# Substitutions in an antibody Fv against a polyketide synthase carrier domain

Target, the carrier domain of probable polyketide synthase 15 from Dictyostelium discoideum: VDSLNIKDIFINKISEFLSIESSKINQDLRLLDYGADSLLTVQLKNWIDKEISPNIITIQQIQNNTISLVIKIIITAI

Starting antibody Fv: VH: QVQLVQSGAEVKKPGSSVKVSCKASGGSISGYAISWVRQAPGQGLEWMGSIRPRHGTTNYAQKFQGRVTITADESTSTAYMELSSLRSEDTAVYYCARDDVGLFDHWGQGTLVTVSS VL: DIQMTQSPSSVSASVGDRVTITCRASQGILRILNWYQQKPGKAPKLLIYAAKKLYSGVPSRFSGSGSGTDFTLTISSLQPEDFATYYCQQPLNQYTFGQGTKVEIK

In silico complex, binder last:
Amino acid sequence: VDSLNIKDIFINKISEFLSIESSKINQDLRLLDYGADSLLTVQLKNWIDKEISPNIITIQQIQNNTISLVIKIIITAI
Amino acid sequence: QVQLVQSGAEVKKPGSSVKVSCKASGGSISGYAISWVRQAPGQGLEWMGSIRPRHGTTNYAQKFQGRVTITADESTSTAYMELSSLRSEDTAVYYCARDDVGLFDHWGQGTLVTVSS
Amino acid sequence: DIQMTQSPSSVSASVGDRVTITCRASQGILRILNWYQQKPGKAPKLLIYAAKKLYSGVPSRFSGSGSGTDFTLTISSLQPEDFATYYCQQPLNQYTFGQGTKVEIK
Repeated sequence: VDSLNIKDIFINKISEFLSIESSKINQDLRLLDYGADSLLTVQLKNWIDKEISPNIITIQQIQNNTISLVIKIIITAI
Repeated sequence: QVQLVQSGAEVKKPGSSVKVSCKASGGSISGYAISWVRQAPGQGLEWMGSIRPRHGTTNYAQKFQGRVTITADESTSTAYMELSSLRSEDTAVYYCARDDVGLFDHWGQGTLVTVSS
Repeated sequence: DIQMTQSPSSVSASVGDRVTITCRASQGILRILNWYQQKPGKAPKLLIYAAKKLYSGVPSRFSGSGSGTDFTLTISSLQPEDFATYYCQQPLNQYTFGQGTKVEIK
């Protein structure tokens, strides 16, 4: 799996969860900066575990890092 | 595929500024970041900073904070790097690169900036 | 900033040799580590990302390994076109490069 597939898949999923057009999502921001709460973060973690690979990223890593860094963590784990 | 074409070589005096351009052709820079990397003669690579042209957000290397300004014009697919208060140790080749989630997969040809005292 | 220290600074090698280059990060960076090749007068070229994944079009004689702080680039059988300088880079924070390792003809 190359970086473009994961980047696009993840951005599209965030777009759905946040109800924000994918082109407006700035990867230098955190999900928290878009108002994501702990419930959304758990839902995103569950989606990653199910659809990408189980247990490759923690809720803390999703919350505390920029969207770009979350993507980098996922890419390196798969 | 995308090609990054940089502006030509420059000779500058200490204390002045330089602005290097980086224009994308054959592809888009939308959705990516553009990073700037310099290399002094016989030396290694040094990251200076980046911009996301769509959003205008920048990140600067701590060493260059306050001296470097990176801008972009998404409509012309061009990024710019300006370095101020030039010194002789700023003599280097300056590269732009397309930054795809930290992967610098496409590089410009480089721009030599010579700062002579 | 995360300091990236490469060793050796240079290596003298013959065609067919196995060459190993190491890169150490001053703090843990998971596998968020890239390798680049640069020939004189040319821009760098991406070889490996995520510590061990070959970038498209890169020959299989190149391989990467490591996690955390210690990373290795290996060229299994050196070819004439592999004489170049190699850089590691961490794109986690502040995108620092190693100082480079020059691979030259013995």

Residues were numbered sequentially along each chain, not by an antibody numbering scheme. All structures and binding outcomes here were computed, and none was checked by experiment.

The site combined helical surface with a loop. In the starting model, the heavy-chain CDR-H2 lay along target residues S23 to D28, where a helix ran into that loop. CDR-H3 reached target K7, I71 and K72, while the light chain covered the target's last helix and its end, from L69 to I78. Each mutant was made from the baseline, meaning the best design up to that point, and compared with it.

## Light-chain I32L

Adding I32L to the binder was predicted to make binding much weaker. In the baseline, light-chain I32 in CDR-L1 rested against target T76, and with leucine the complex could not be placed reliably. Leucine is just as large and hydrophobic but branches one carbon farther out, so the fit against this helix probably depended on shape.

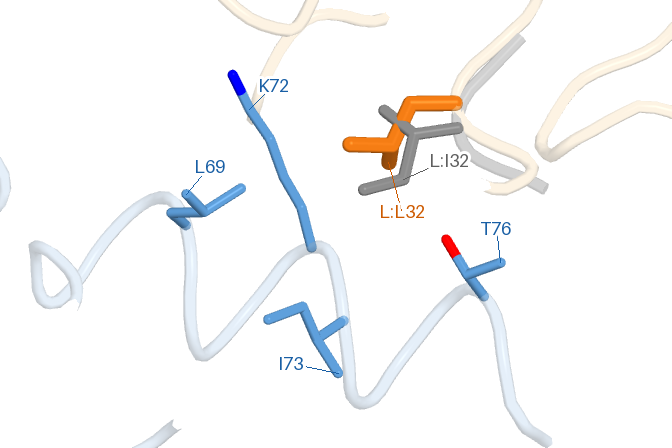
Light-chain I32L near target L69, K72, I73 and T76, with the old side chain in gray, the new one in orange and target residues in blue. These views use one predicted model apiece and draw its polar contacts as dashes; the text goes by what most predictions agree on, which may be fewer bonds.

## Light-chain L30G

Predicted affinity fell far below the baseline with L30G. Light-chain L30, also in CDR-L1, had only grazed target I73, yet the mutant had no dependable binding mode. So small a contact did not explain the loss. Glycine may have loosened the loop that presented light-chain R31 and I32 to target T76.

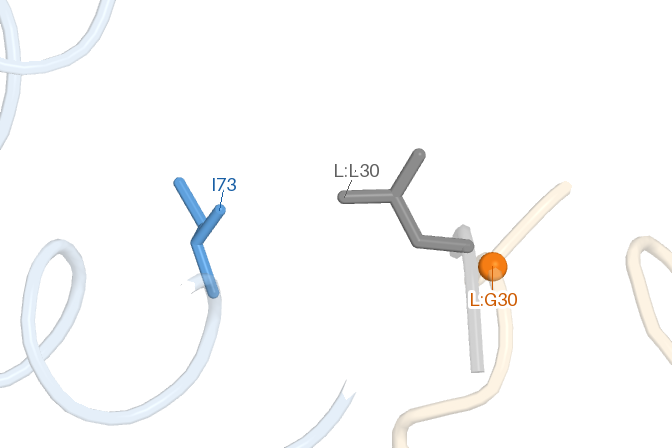
Light-chain L30G beside target I73.

## Light-chain Y95Q

When it came to Y95Q, modelled binding got much worse. Light-chain Y95 in CDR-L3 had made a hydrogen bond to target K72, and the mutant's placement was uncertain. Glutamine can also accept a hydrogen bond, but it is shorter and more flexible, and probably could not hold a polar group where the rigid ring had.

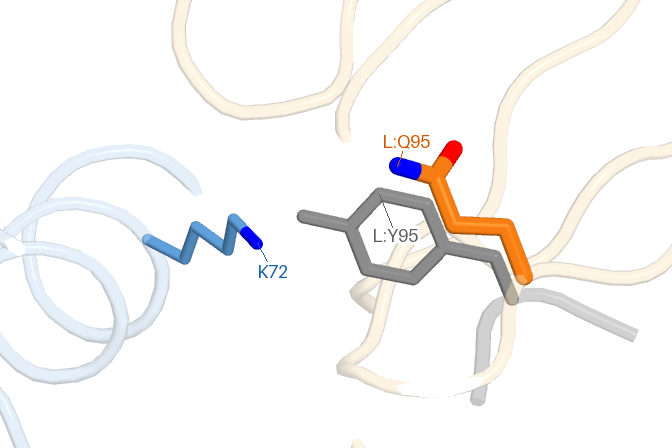
Light-chain Y95Q beside target K72.

## Heavy-chain R52S

With R52S, the binder was expected to grip the target far less well. Heavy-chain R52 in CDR-H2 had lain against target Q27 and D28 and formed a salt bridge with D28. Serine offered neither the reach nor the positive charge, which likely explained why no convincing complex emerged.

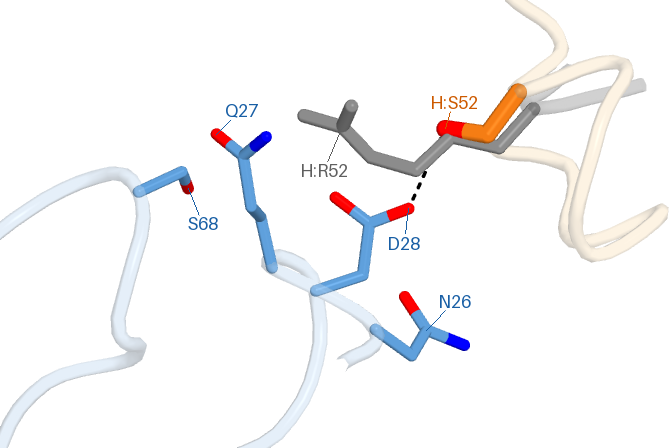
Heavy-chain R52S with target N26, Q27, D28 and S68.

## Light-chain K53R

Introducing K53R made no real difference to predicted binding, and the substitution was not kept. Light-chain K53 in CDR-L2 had donated hydrogen bonds to the backbone of target I75 and I78, whereas arginine only brushed I78. Those particular bonds therefore seemed dispensable, at least while a long, positive side chain remained near the end of the target helix.

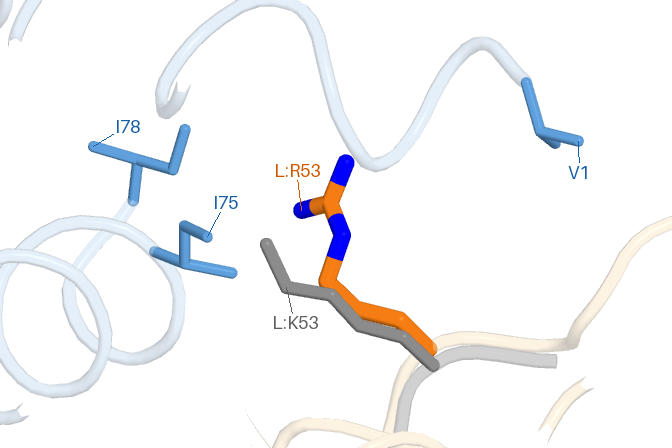
Light-chain K53R with target V1, I75 and I78.

## Light-chain K53S

Computed affinity was greatly diminished by K53S. The lysine's bonds to the backbone of target I75 and I78 gave way to a complex that could not be modelled with confidence. Since arginine had lost those bonds at no clear cost, length or charge was the likelier requirement. The free carbonyls at a helix's C-terminal end generally suit a nearby positive group.

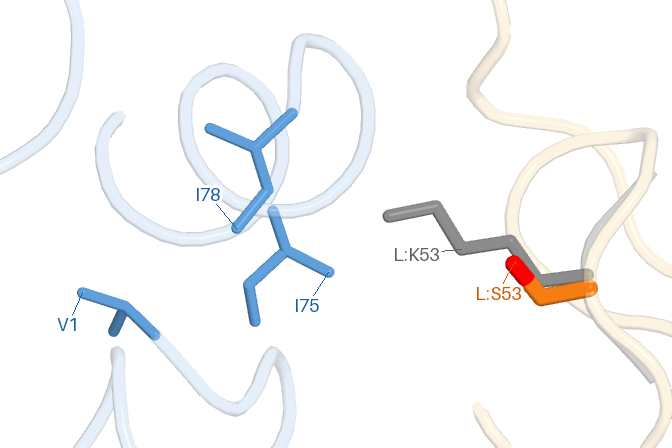
Light-chain K53S with target V1, I75 and I78.

## Heavy-chain N59Y

As for N59Y, predicted binding became much worse. Heavy-chain N59 in CDR-H2 had made only marginal contact with target D28, and the tyrosine mutant found no reliable position on the target. The old contact explained little, though a bulky ring may have crowded the neighboring residues that held D28.

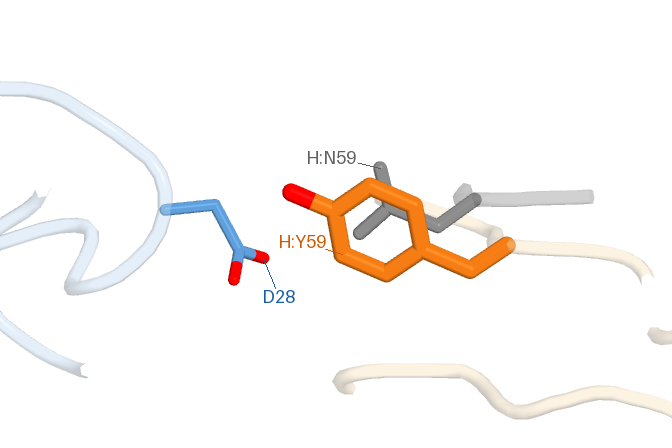
Heavy-chain N59Y beside target D28.

## Light-chain Y49R

With Y49R, the modelled grip on the target was far poorer. Light-chain Y49, a framework residue just before CDR-L2, had leaned against target I75, and the mutant gave no trustworthy complex. A flexible, charged arginine was probably a poor replacement for a broad ring against a hydrophobic side chain.

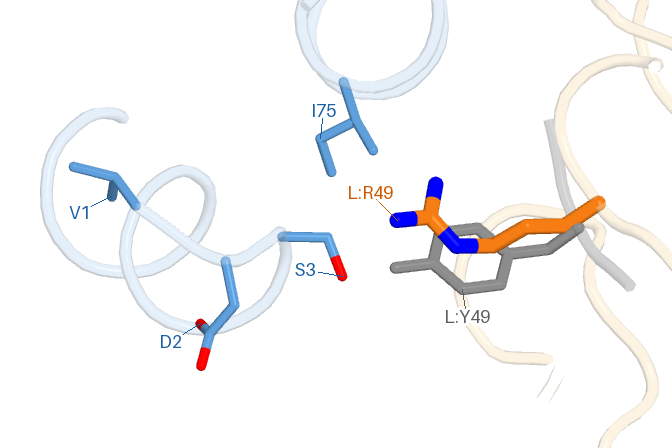
Light-chain Y49R with target V1, D2, S3 and I75.

## Heavy-chain N59K

Adding N59K was expected to leave binding about the same, so the baseline stood. The asparagine's faint contact with target D28 disappeared, and lysine made no lasting contact despite its opposite charge. That contact was evidently not needed. Unlike tyrosine, the flexible lysine could perhaps bend out of the way.

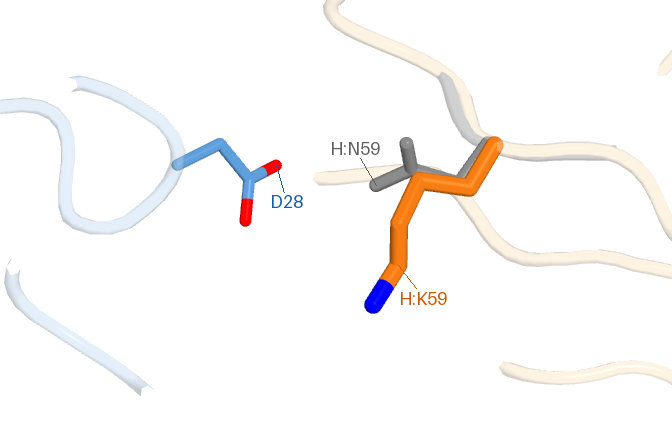
Heavy-chain N59K beside target D28.

## Light-chain Y49H

Predicted affinity dropped sharply from the baseline with Y49H. Where tyrosine had covered target I75, histidine left the binding mode unresolved. Histidine is aromatic but smaller and more polar, so together with the arginine result this suggested a need for a large nonpolar face.

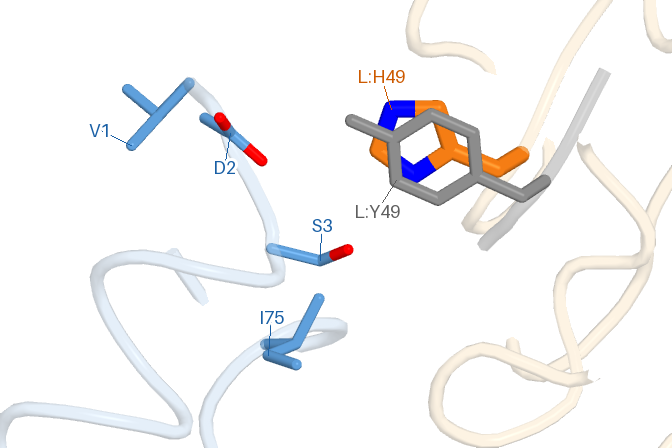
Light-chain Y49H with target V1, D2, S3 and I75.

## Light-chain Y95I

In the case of Y95I, computed binding got far worse. Isoleucine could not replace the tyrosine's hydrogen bond to target K72, and the complex was again poorly defined. Neither a polar nor a hydrophobic replacement had served, which suggested that the ring and its hydroxyl were needed together.

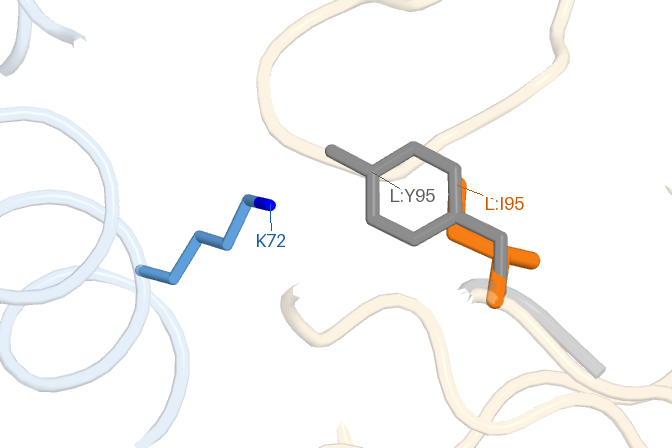
Light-chain Y95I beside target K72.

## Heavy-chain R52G

With R52G, the binder was predicted to hold the target much more weakly. Glycine removed the side chain that had touched target Q27 and paired with D28, and no reliable complex was obtained. This agreed with the serine result, although both mutants lost length and charge at once and so could not separate the two.

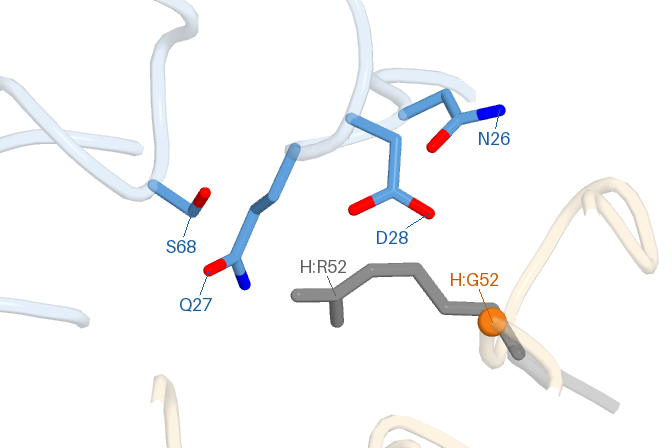
Heavy-chain R52G, laid onto the earlier design's pose, with target N26, Q27, D28 and S68.

## Heavy-chain H55F

Adding H55F was predicted to make binding tighter, and this mutant became the baseline. Heavy-chain H55 in CDR-H2 had sat against target K24 and N26 and made a hydrogen bond to the backbone of I25. Phenylalanine gave up that bond and lay across K24, I25 and N26. Its larger, nonpolar ring apparently gained more by covering this turn from helix into loop than the hydrogen bond had been worth.

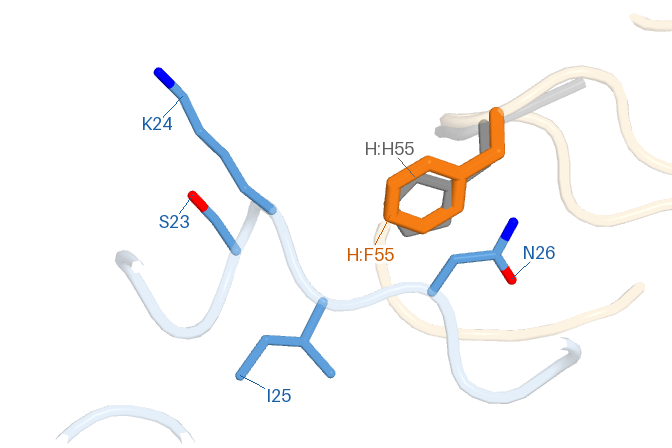
Heavy-chain H55F with target S23, K24, I25 and N26.

## Heavy-chain T57N

Modelled affinity improved over the H55F baseline with T57N, and both substitutions were carried forward. Heavy-chain T57 in CDR-H2 had made hydrogen bonds to target N26 and D28, and asparagine kept the same partners, so the contacts alone did not explain the gain. Its amide reaches farther than a threonine hydroxyl and has separate donor and acceptor atoms, which may have allowed better geometry.

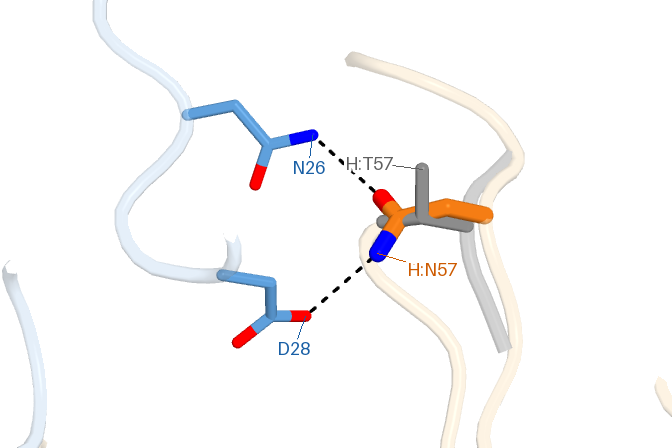
Heavy-chain T57N with target N26 and D28.

## Heavy-chain G102A

When it came to G102A, predicted binding got worse, and glycine was retained. Heavy-chain position 102 in CDR-H3 skimmed target K72 both before and after, leaving the cause unclear. The added methyl group may have crowded the loop or disfavored a backbone shape that glycine adopts easily.

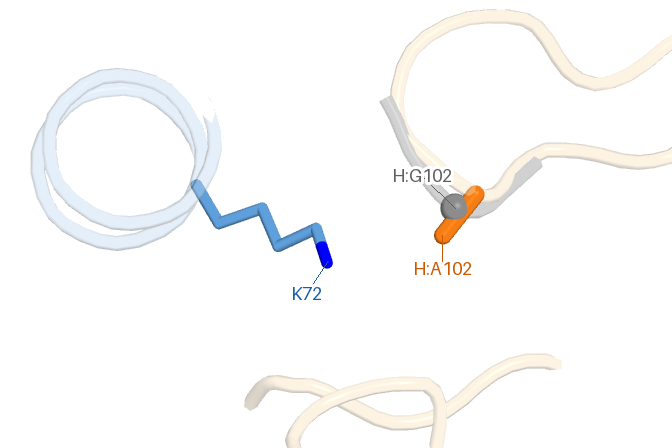
Heavy-chain G102A beside target K72.

## Heavy-chain L103T

With L103T, the binder was expected to grip the target less well. Heavy-chain L103 in CDR-H3 had lightly touched target L4, while threonine made no persistent contact. The light chain also lost contacts present in this baseline: Y49 no longer met target L4, and K53 neither touched nor hydrogen-bonded to target S3. The leucine therefore seemed to help seat the target's first helix against the light chain.

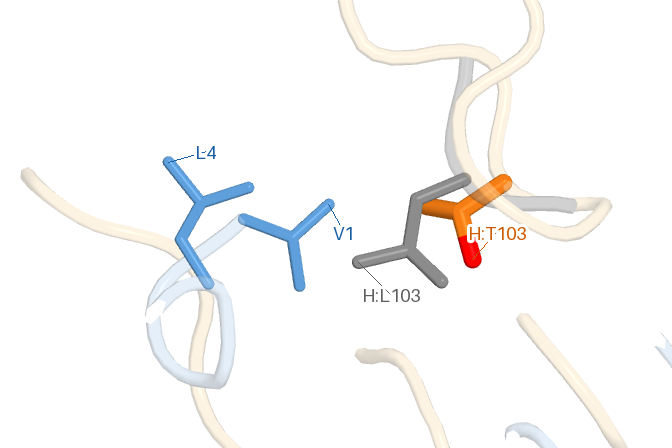
Heavy-chain L103T with target V1 and L4.

## Light-chain Y49R, revisited

Adding Y49R to the baseline carrying H55F and T57N was predicted to weaken binding, and it was not kept. Light-chain Y49 here lay against target S3, L4 and I75. Arginine traded all of that for a hydrogen bond to S3, while light-chain K53 lost its own bond and packing with S3. A complex could be modelled this time, perhaps because of the changes in CDR-H2, but the new polar contact apparently did not repay the lost ones.

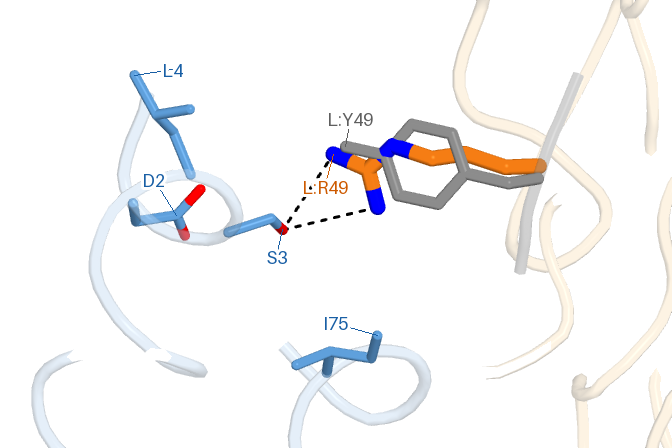
Light-chain Y49R with target D2, S3, L4 and I75.

## The resulting design

The best design overall carried heavy-chain H55F and T57N with an unchanged light chain. It was predicted to bind far better than the starting Fv, and its interface was modelled with confidence.

Final sequence: VH: QVQLVQSGAEVKKPGSSVKVSCKASGGSISGYAISWVRQAPGQGLEWMGSIRPRFGNTNYAQKFQGRVTITADESTSTAYMELSSLRSEDTAVYYCARDDVGLFDHWGQGTLVTVSS VL: DIQMTQSPSSVSASVGDRVTITCRASQGILRILNWYQQKPGKAPKLLIYAAKKLYSGVPSRFSGSGSGTDFTLTISSLQPEDFATYYCQQPLNQYTFGQGTKVEIK

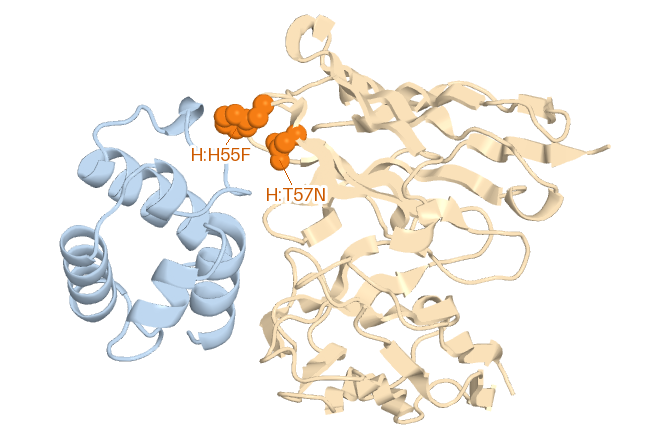
The whole final complex, with the target in pale blue, the binder in pale orange and the side chains that differ from the start as orange spheres.

## What the predictions favored

Along target K24 to D28, the predictions favored a long, positive side chain at heavy-chain 52 to pair with D28, a nonpolar aromatic ring at heavy-chain 55 across K24 to N26, and an amide at heavy-chain 57 bonding to N26 and D28.

On the helices, they favored tyrosine at light-chain 49 against target S3, L4 and I75, and tyrosine at light-chain 95 bonding to K72. Light-chain 32 preferred isoleucine to leucine against T76, and light-chain 53 accepted either lysine or arginine. Heavy-chain D100 paired with target K7, heavy-chain V101 met K7, I71 and K72, and light-chain R31 bonded to the backbone of T76, but these were never varied.

The predictions argued against small residues at heavy-chain 52 or light-chain 53, replacing either of those tyrosines, and a bulky ring at heavy-chain 59. They also favored keeping light-chain L30 and heavy-chain G102 and L103, which hardly touched the target but may have supported the residues that did.